Scientist: How does an antibody grip a patch of greasy helical side chains bordered by polar and acidic residues? That is the problem posed by this PqqD family protein from Pseudonocardia.

The target sequence is: MLSVQPKIVEGLDLNELDDGMVVFSESTDTVHHLNHTAAVVLQFCDGTHDADAIAGFVAAAFGLADPPVGATKDCLEALNRQGLVS

The starting antibody Fv is: VH: QVQLVQSGAEVKKPGASVKVSCKVSGYTLTDLVIHWVRQAPGKGLEWMGGFFSEAGKAIYAQKFQGRVTMTEDTSTDTAYMELSSLRSEDTAVYYCATLGLKSEERKFLGPWGQGTLVTVSS VL: QSVVTQPPSVSAAPGQKVTISCSGSSSNIGSYGVSWYQQLPGTAPKLLIYDNNKRPSGIPDRFSGSKSGTSATLGITGLQTGDEADYYCGTFDSFRFSYVFGGGTKLTVL

Structure prediction before any mutation:
């Protein structure tokens, strides 16, 4: 179940690739492939930010009037379905 | 008046790394968002990434993920971009810039550095 | 192919008006502010327009910007020979969580 303040699950080995990121989970012995957008969102999943805050950091970095809340939430839901955030 | 002044031209061999500096004057680096953009000879502008000082994090273009590192040294008001595993295709002018990106609390926007030519040749 | 497209060139006579288009999608131009940059030969780019239609201090009002749907337009009136340059649009793209530039448009003043 996705927390209001998502946090990366412990025991992950993160490896960057040309087309995204490969995440190895020791606890489930599984490999996950993340696209670039999911990898960007994952870097903010430290348990202290909700989805709106993460979208807000992206908005501040790019000077956006409208934070990409929908895209951010989609990434978080996908990360949660893969068991990479909680 | 805000100025972005970059380090001088570099010649590198394939497989090497380059680190370009961008010194901010006339303003505080941490109140800016420094982006890096390159332009190969005769080609258009290509966004490489940006460093968001408030979060202490960079966001990189997918093409450069794994090869680029963007950092800042607030004690010298200097931003850095390091590109590794250089290839001939990386020959370009590299710019630091505050792109036309603005929040309601605009600090300063618009200035670009003068550019740093990096030539990669065997 | 560029995520956002521009015509490769445009031309007009001194004193005339020209427009430069920038076509994208709902993930970029359709949702986020568009900026325009001027690059004179041998120089760094310069910001002309931000947030679709706003001019930074020092940019004359003969430069204007607009957006409709997923397309943006730079307008330049009263063309001068010093306006001969490459022009780029740029914006955020939420599909890539990245900034994207158009391919550039060379303006020739004849």
């Amino acid at each position: 179940m996705l927390s209001v303040q998502p946090k990366i699950v412990e025991g992950l080995d993160l490896n960057e690739l040309d087309d995204g990121m490969v995440v190895f989970s020791e606890s489930t012995d599984t490999v996950h492939h993340l696209n670039h957008t999911a990898a960007v969102v994952l870097q903010f999943c430290d348990g202290t930010h909700d989805a709106d805050a993460i979208a807000g950091f992206v908005a501040a970095a790019f000077g956006l009037a409208d934070p990409p809340v929908g895209a951010t939430k989609d990434c978080l839901e996908a990360l949660n379905r893969q068991g990479l955030v909680s | 008046q805000v100025q972005l002044v970059q380090s001088g031209a570099e010649v590198k061999k394939p497989g090497a790394s380059v680190k370009v500096s961008c010194k901010v004057s006339g303003y505080t680096l941490t109140d800016l968002v420094i982006h890096w953009v390159r332009q190969a000879p005769g080609k258009g502008l290509e966004w490489m990434g940006g460093f968001f000082s408030e979060a202490g994090k960079a966001i990189y273009a997918q093409k450069f993920q794994g090869r680029v590192t963007m950092t800042e040294d607030t004690s010298t008001d200097t931003a850095y971009m390091e590109l590794s595993s250089l290839r001939s295709e990386d020959t370009a002018v590299y710019y630091c810039a505050t792109l036309g990106l603005k929040s309601e609390e605009r600090k300063f926007l618009g200035p670009w550095g003068q550019g740093t030519l990096v030539t990669v040749s065997s | 192919q560029s995520v956002v497209t521009q015509p490769p060139s445009v031309s007009a006579a001194p004193g005339q008006k020209v427009t430069i288009s920038c076509s994208g999608s709902s993930s970029n131009i359709g949702s986020y502010g568009v900026s325009w940059y001027q690059q004179l030969p041998g120089t760094a780019p310069k910001l002309l327009i931000y947030d679709n239609n706003k001019r930074p201090s020092g940019i004359p009002d003969r430069f204007s910007g607009s957006k409709s749907g997923t397309s943006a337009t730079l307008g330049i009136t009263g063309l001068q020979t010093g306006d001969e340059a490459d022009y780029y649009c740029g914006t955020f793209d939420s599909f890539r969580f990245s900034y994207v530039f158009g391919g550039g448009t060379k303006l020739t003043v004849l």

Colleague: It starts by covering the target's Val40, Phe57, Val58, Phe62 and Leu64 with nonpolar and aromatic side chains. Nothing here is assayed; the structures and all effects on binding are model predictions. Antibody residues carry H: or L: for the heavy or light chain, target residues have no prefix, and numbering is sequential along each chain. Each design builds on the template, the best design so far.

Scientist: What does L:Phe97→Trp do in CDR-L3?

Colleague: Predicted binding is weaker, so the template stays. Both rings lie against Thr37, Val40, Val41 and Val58, and tryptophan trades Ala71 for Thr72. That exchange does not clearly explain the loss.

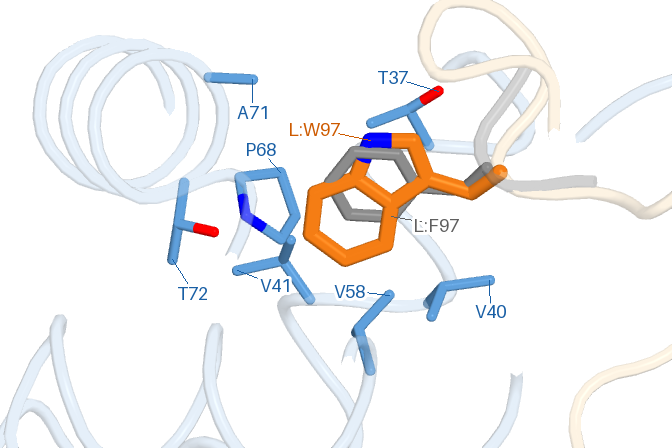
L:Phe97→Trp near Thr37, Val40, Val41 and Val58, with the old side chain gray, the new one orange and target residues blue. These views use one predicted model apiece and draw its polar contacts as dashes; only those that persist from model to model count as bonds in the text.

Scientist: And H:Phe52→Ile + H:Glu104→Tyr?

Colleague: The pair is predicted to improve binding and enters the template. In CDR-H2, isoleucine keeps Phe57 and Ala61, gives up Ala60 and reaches Phe44. In CDR-H3, tyrosine covers Ala60, whereas glutamate has no lasting contact. H:Lys57 also gains a salt bridge to Asp46 as nearby hydrogen bonds rearrange. Broader nonpolar coverage may help, but neither change can be credited alone.

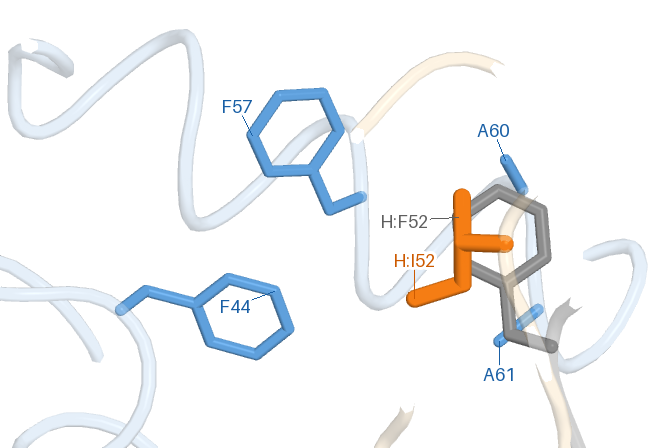
H:Phe52→Ile beside Phe44, Phe57, Ala60 and Ala61.

Scientist: What about L:Phe92→Ser in CDR-L3?

Colleague: This design is expected to be a far weaker binder. Phenylalanine rests on Val58, Phe62 and Leu64; serine keeps only Phe62, hydrogen bonding to its backbone. The antibody shifts, and H:His35 and H:Trp47 come off Phe62. A new salt bridge from H:Arg106 to Asp66 apparently cannot make up for the missing ring.

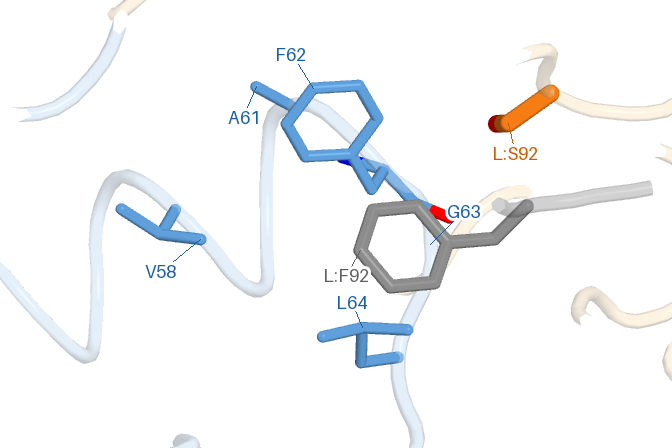
L:Phe92→Ser with Val58, Phe62 and Leu64.

Scientist: How does H:Leu101→Phe fare in CDR-H3?

Colleague: It is predicted to impair binding. The ring keeps leucine's contact with Phe62 and adds Gly63, but H:Tyr60 and H:Gln65 lose contacts with Gln43. Extra bulk here may disturb the fit elsewhere.

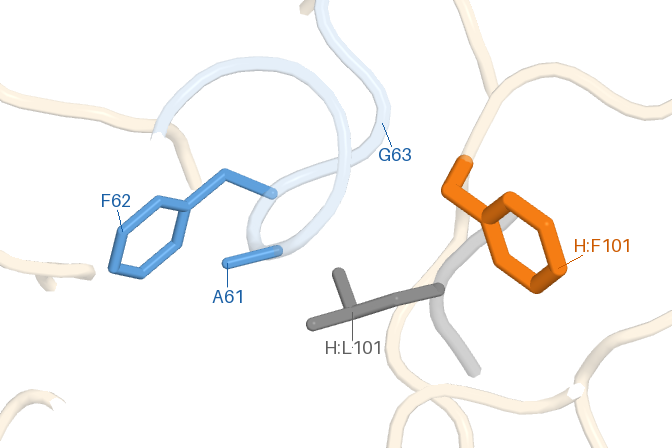
H:Leu101→Phe beside Ala61, Phe62 and Gly63.

Scientist: What does L:Phe97→Trp do on the current template?

Colleague: Predicted binding is now stronger, and tryptophan is carried forward. It retains Thr37, Val40, Val41, Val58 and Pro68 while leaving Ala71. H:Ala55 gains Phe44, although L:Phe92 loses Val58 and L:Phe95 its backbone hydrogen bond to Thr37. The heavy-chain changes now in the template may seat the antibody in a way that accommodates the larger ring.

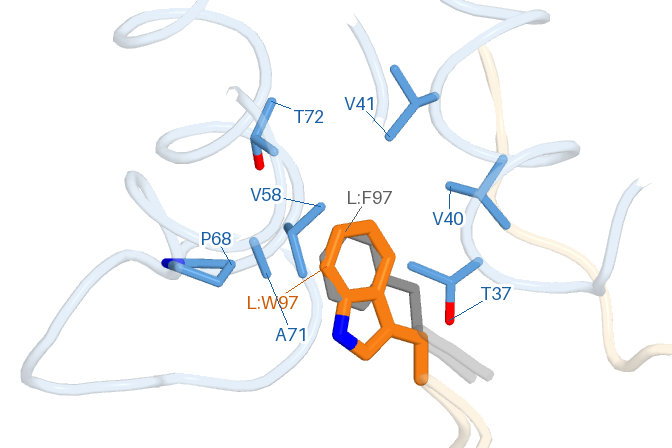
L:Phe97→Trp among Thr37, Val40, Val41, Val58 and Pro68.

Scientist: And H:Ile59→Leu in CDR-H2?

Colleague: That is expected to be a weaker binder. Isoleucine spans Val40, Phe44, Val58 and Phe62, while leucine reaches only Val40 and Phe62. H:Ala55 also loses Phe44. Since the two side chains are the same size, the position of the branch probably matters.

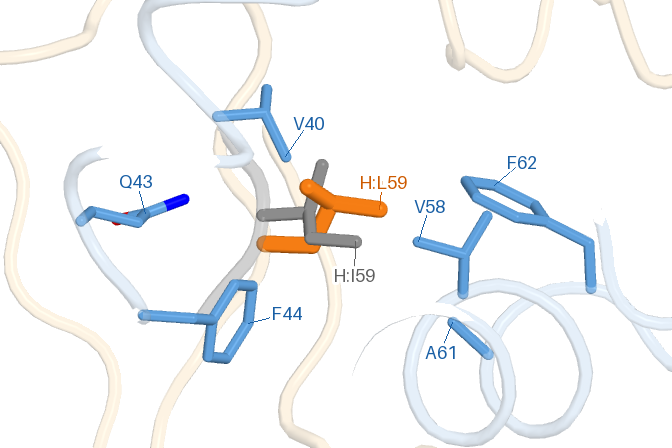
H:Ile59→Leu with Val40, Phe44, Val58 and Phe62.

Scientist: What comes of H:Ile52→Leu + L:Trp97→Tyr?

Colleague: Together they are predicted to impair binding. Leucine keeps Phe57 and Ala61 and picks up Phe44, which H:Ala55 loses. Tyrosine keeps tryptophan's partners and adds a hydrogen bond to Thr72, while the neighboring backbone bonds to Thr37. These contacts do not explain the decline, and either change could be responsible.

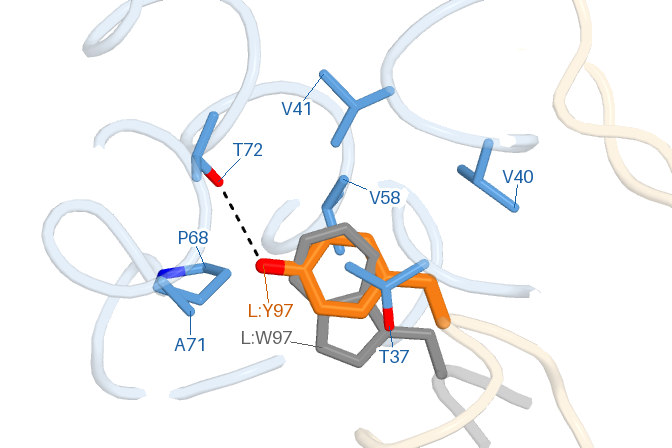
L:Trp97→Tyr near Thr37, Val58, Pro68 and Thr72.

Scientist: How about L:Tyr32→Phe + L:Phe92→Leu?

Colleague: Predicted binding is much weaker. L:Phe32 in CDR-L1 still meets Leu64, and L:Leu92 still meets Phe62 and Leu64, though H:Gln65 loses its hydrogen bond to Gln43. The missing hydroxyl, the missing ring or both could be the cause.

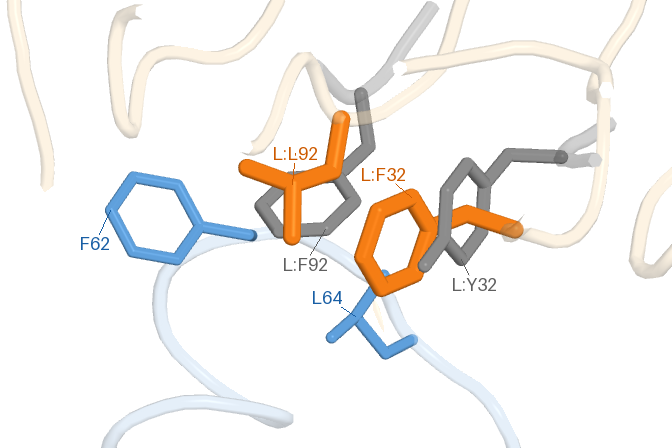
L:Tyr32→Phe + L:Phe92→Leu beside Phe62 and Leu64.

Scientist: What does H:Ala55→Ile do in CDR-H2?

Colleague: It is expected to give a weaker binder. Either side chain touches Phe44 and Phe57, so the added carbons find no new partner, and the H:Gln65 hydrogen bond to Gln43 disappears. There may be room for only a small residue against these rings.

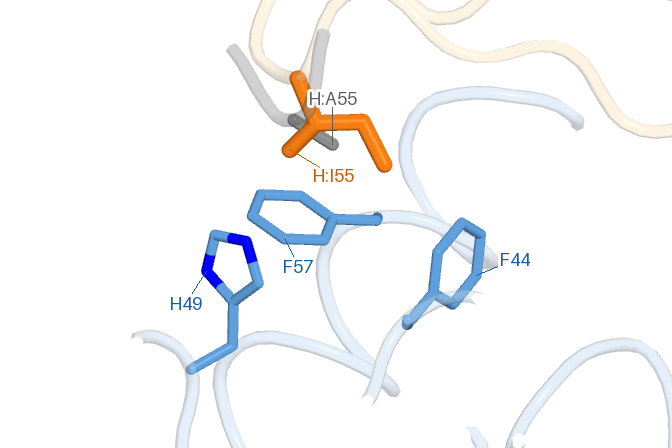
H:Ala55→Ile with Phe44, His49 and Phe57.

Scientist: And L:Ser98→Gly in CDR-L3?

Colleague: Predicted binding is essentially unchanged, and the template keeps serine. Both residues merely graze Phe62. Although L:Tyr99 loses its contact with that ring, the serine side chain seems to contribute little.

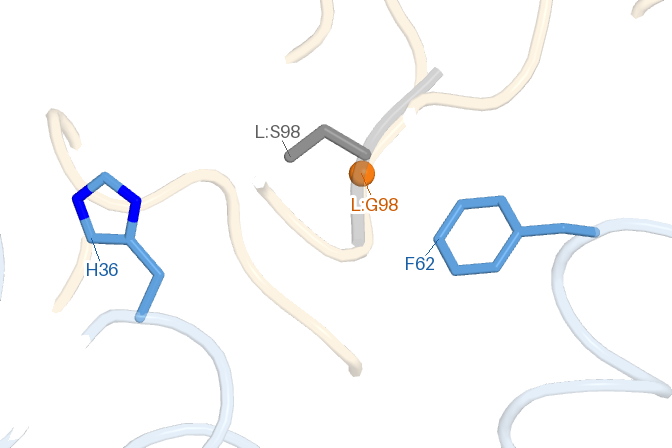
L:Ser98→Gly near His36 and Phe62.

Scientist: What happens with L:Phe92→Leu alone?

Colleague: It is predicted to impair binding severely, so this change suffices for a large loss even with L:Tyr32 intact. Leucine still reaches Phe62 and Leu64, but L:Tyr99 comes away from Phe62. A flat aromatic face probably fits here in a way that a branched chain cannot.

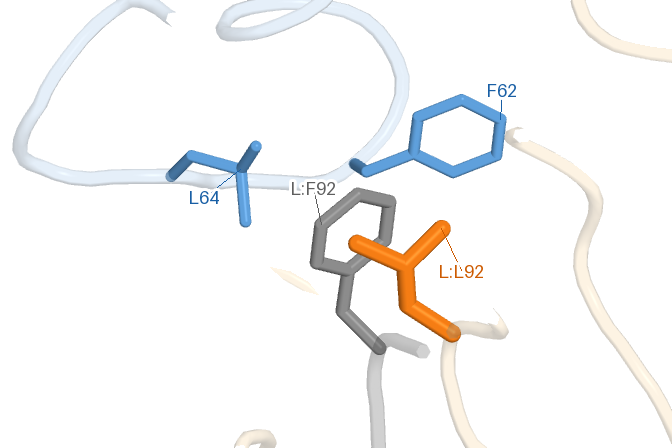
L:Phe92→Leu beside Phe62 and Leu64.

Scientist: How does H:Ile52→Glu fare?

Colleague: Predicted binding is far weaker. Glutamate keeps Phe57 and Ala61 and adds Ala60, while H:Tyr104 loses Ala60 and H:Gln65 its hydrogen bond to Gln43. The likely cost is stripping water from a carboxylate on a nonpolar surface that offers no countercharge.

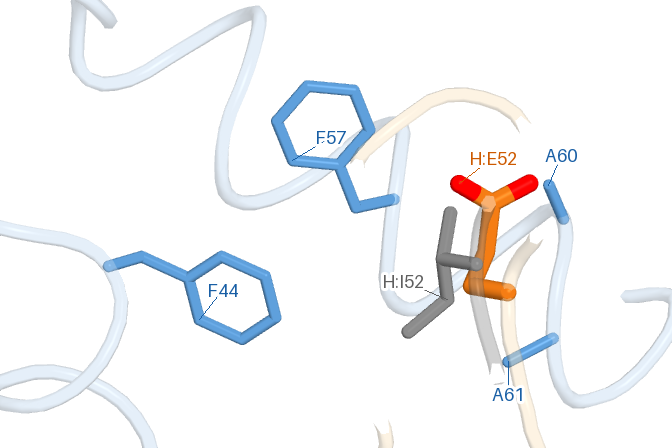
H:Ile52→Glu with Phe44, Phe57, Ala60 and Ala61.

Scientist: And L:Trp97→Ser?

Colleague: A much weaker binder is expected. Serine hydrogen bonds to Thr37 and touches Val40, but falls short of Val41, Val58 and Pro68. The new polar contact seems a poor exchange for the nonpolar surface that tryptophan covers.

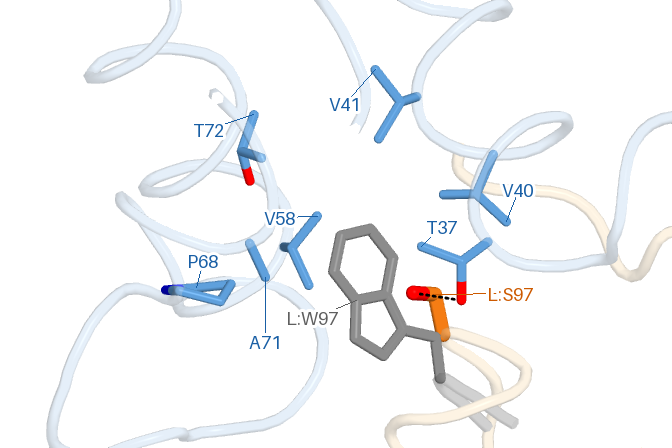
L:Trp97→Ser among Thr37, Val40, Val41, Val58 and Pro68.

Scientist: What about H:Leu101→Trp?

Colleague: Predicted binding is weaker. Tryptophan lies on Gly63 instead of Phe62, H:Tyr104 leaves Ala60, and H:Gln65 loses its bond to Gln43. As with phenylalanine here, a bulky ring appears to unsettle other contacts.

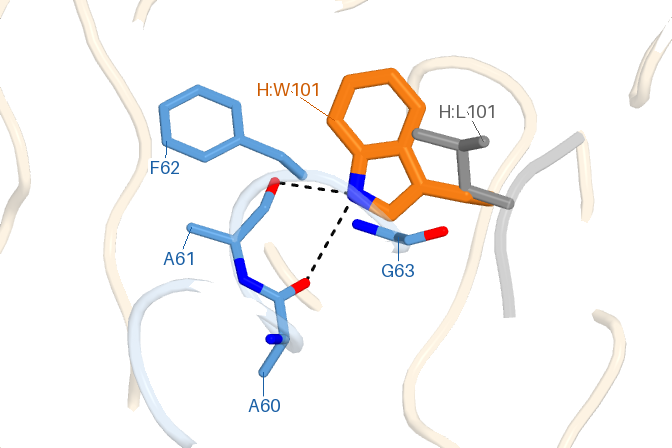
H:Leu101→Trp near Ala60, Phe62 and Gly63.

Scientist: What does L:Phe92→Gly do?

Colleague: It is predicted to impair binding greatly. No reliable bound arrangement emerges, so its contacts cannot be described. Glycine removes the ring that meets Phe62 and Leu64, and may also loosen the loop.

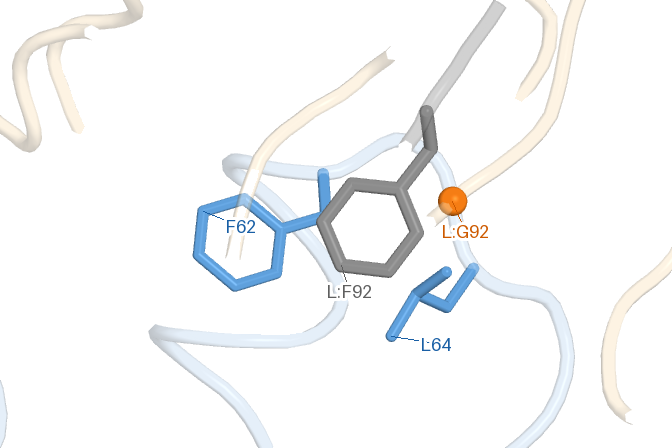
L:Phe92→Gly with Phe62 and Leu64.

Scientist: And L:Phe92→Tyr?

Colleague: This design is expected to be a stronger binder and becomes the template. Tyrosine preserves the aromatic contact with Phe62 and Leu64, and H:Lys57 gains a hydrogen bond to the Gln43 backbone. Keeping the ring fits the other results at this position, but the hydroxyl has no evident target partner, so the gain is not fully explained.

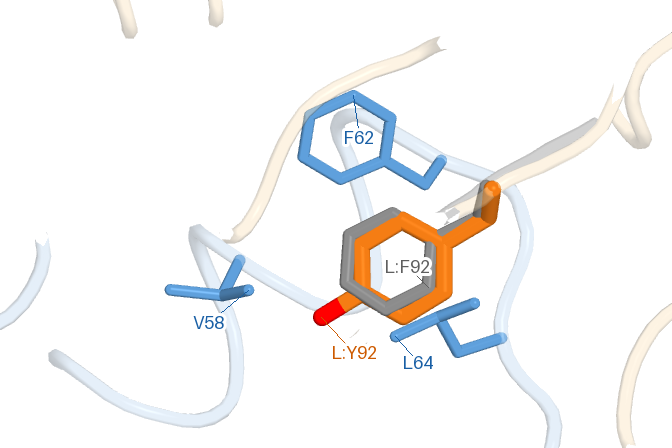
L:Phe92→Tyr beside Val58, Phe62 and Leu64.

Scientist: What comes of L:Trp97→Ala + L:Tyr99→Leu?

Colleague: Predicted binding is much weaker. Alanine abandons tryptophan's whole patch and touches only His36, while leucine, also in CDR-L3, keeps tyrosine's contact with Phe62. H:Ile59 loses Val58, and H:Gln62 loses Asp19. Removing tryptophan is a plausible cause, given the serine result, but the two effects are not separated.

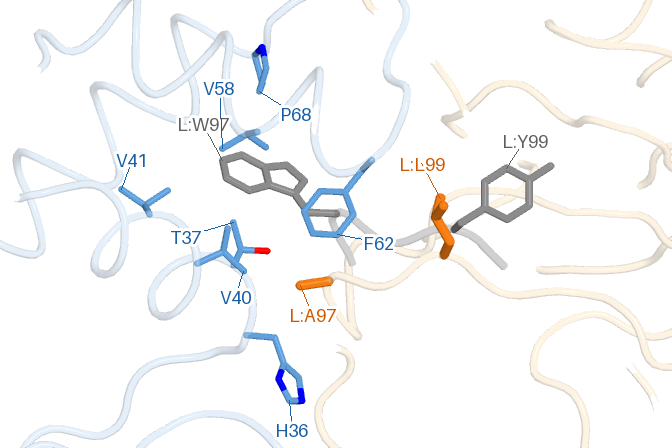
L:Trp97→Ala + L:Tyr99→Leu near His36, Val40, Val58 and Phe62.

Scientist: Which design is best overall?

Colleague: The one carrying H:Phe52→Ile + H:Glu104→Tyr + L:Phe92→Tyr + L:Phe97→Trp. Its predicted binding is far stronger than the starting antibody's, and its interface is modelled with confidence.

Its sequence is: VH: QVQLVQSGAEVKKPGASVKVSCKVSGYTLTDLVIHWVRQAPGKGLEWMGGFISEAGKAIYAQKFQGRVTMTEDTSTDTAYMELSSLRSEDTAVYYCATLGLKSYERKFLGPWGQGTLVTVSS VL: QSVVTQPPSVSAAPGQKVTISCSGSSSNIGSYGVSWYQQLPGTAPKLLIYDNNKRPSGIPDRFSGSKSGTSATLGITGLQTGDEADYYCGTYDSFRWSYVFGGGTKLTVL

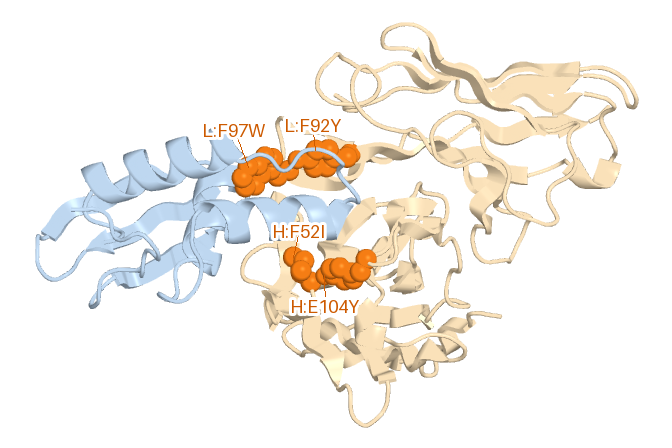
The whole final complex, with the target pale blue, the antibody pale orange and side chains that differ from the start as orange spheres.

Scientist: So what does this target want from a binder?

Colleague: The predictions favor closely fitted nonpolar coverage. On the light chain, that means an aromatic ring against Phe62 and Leu64, preferably L:Tyr92, and a large ring over Val40, Val41, Val58 and Pro68, with L:Trp97 preferred once the heavy-chain changes are present.

On the heavy chain, they favor H:Ile52 on Phe57 and Ala61 together with H:Tyr104 on Ala60, small H:Ala55 against Phe44 and Phe57, and branched H:Ile59 and H:Leu101 on Phe62. Polar contacts frame this core, including H:Lys57 with Asp46, H:His35 with the Ala61 backbone, and H:Gln65 with Glu16 and Gln43.

They argue against removing the ring of L:Tyr92 or L:Trp97, putting a negative charge in place of H:Ile52, moving the branch of H:Ile59, or enlarging H:Ala55 or H:Leu101. A new hydrogen bond is not expected to repay the loss of a well-fitted ring.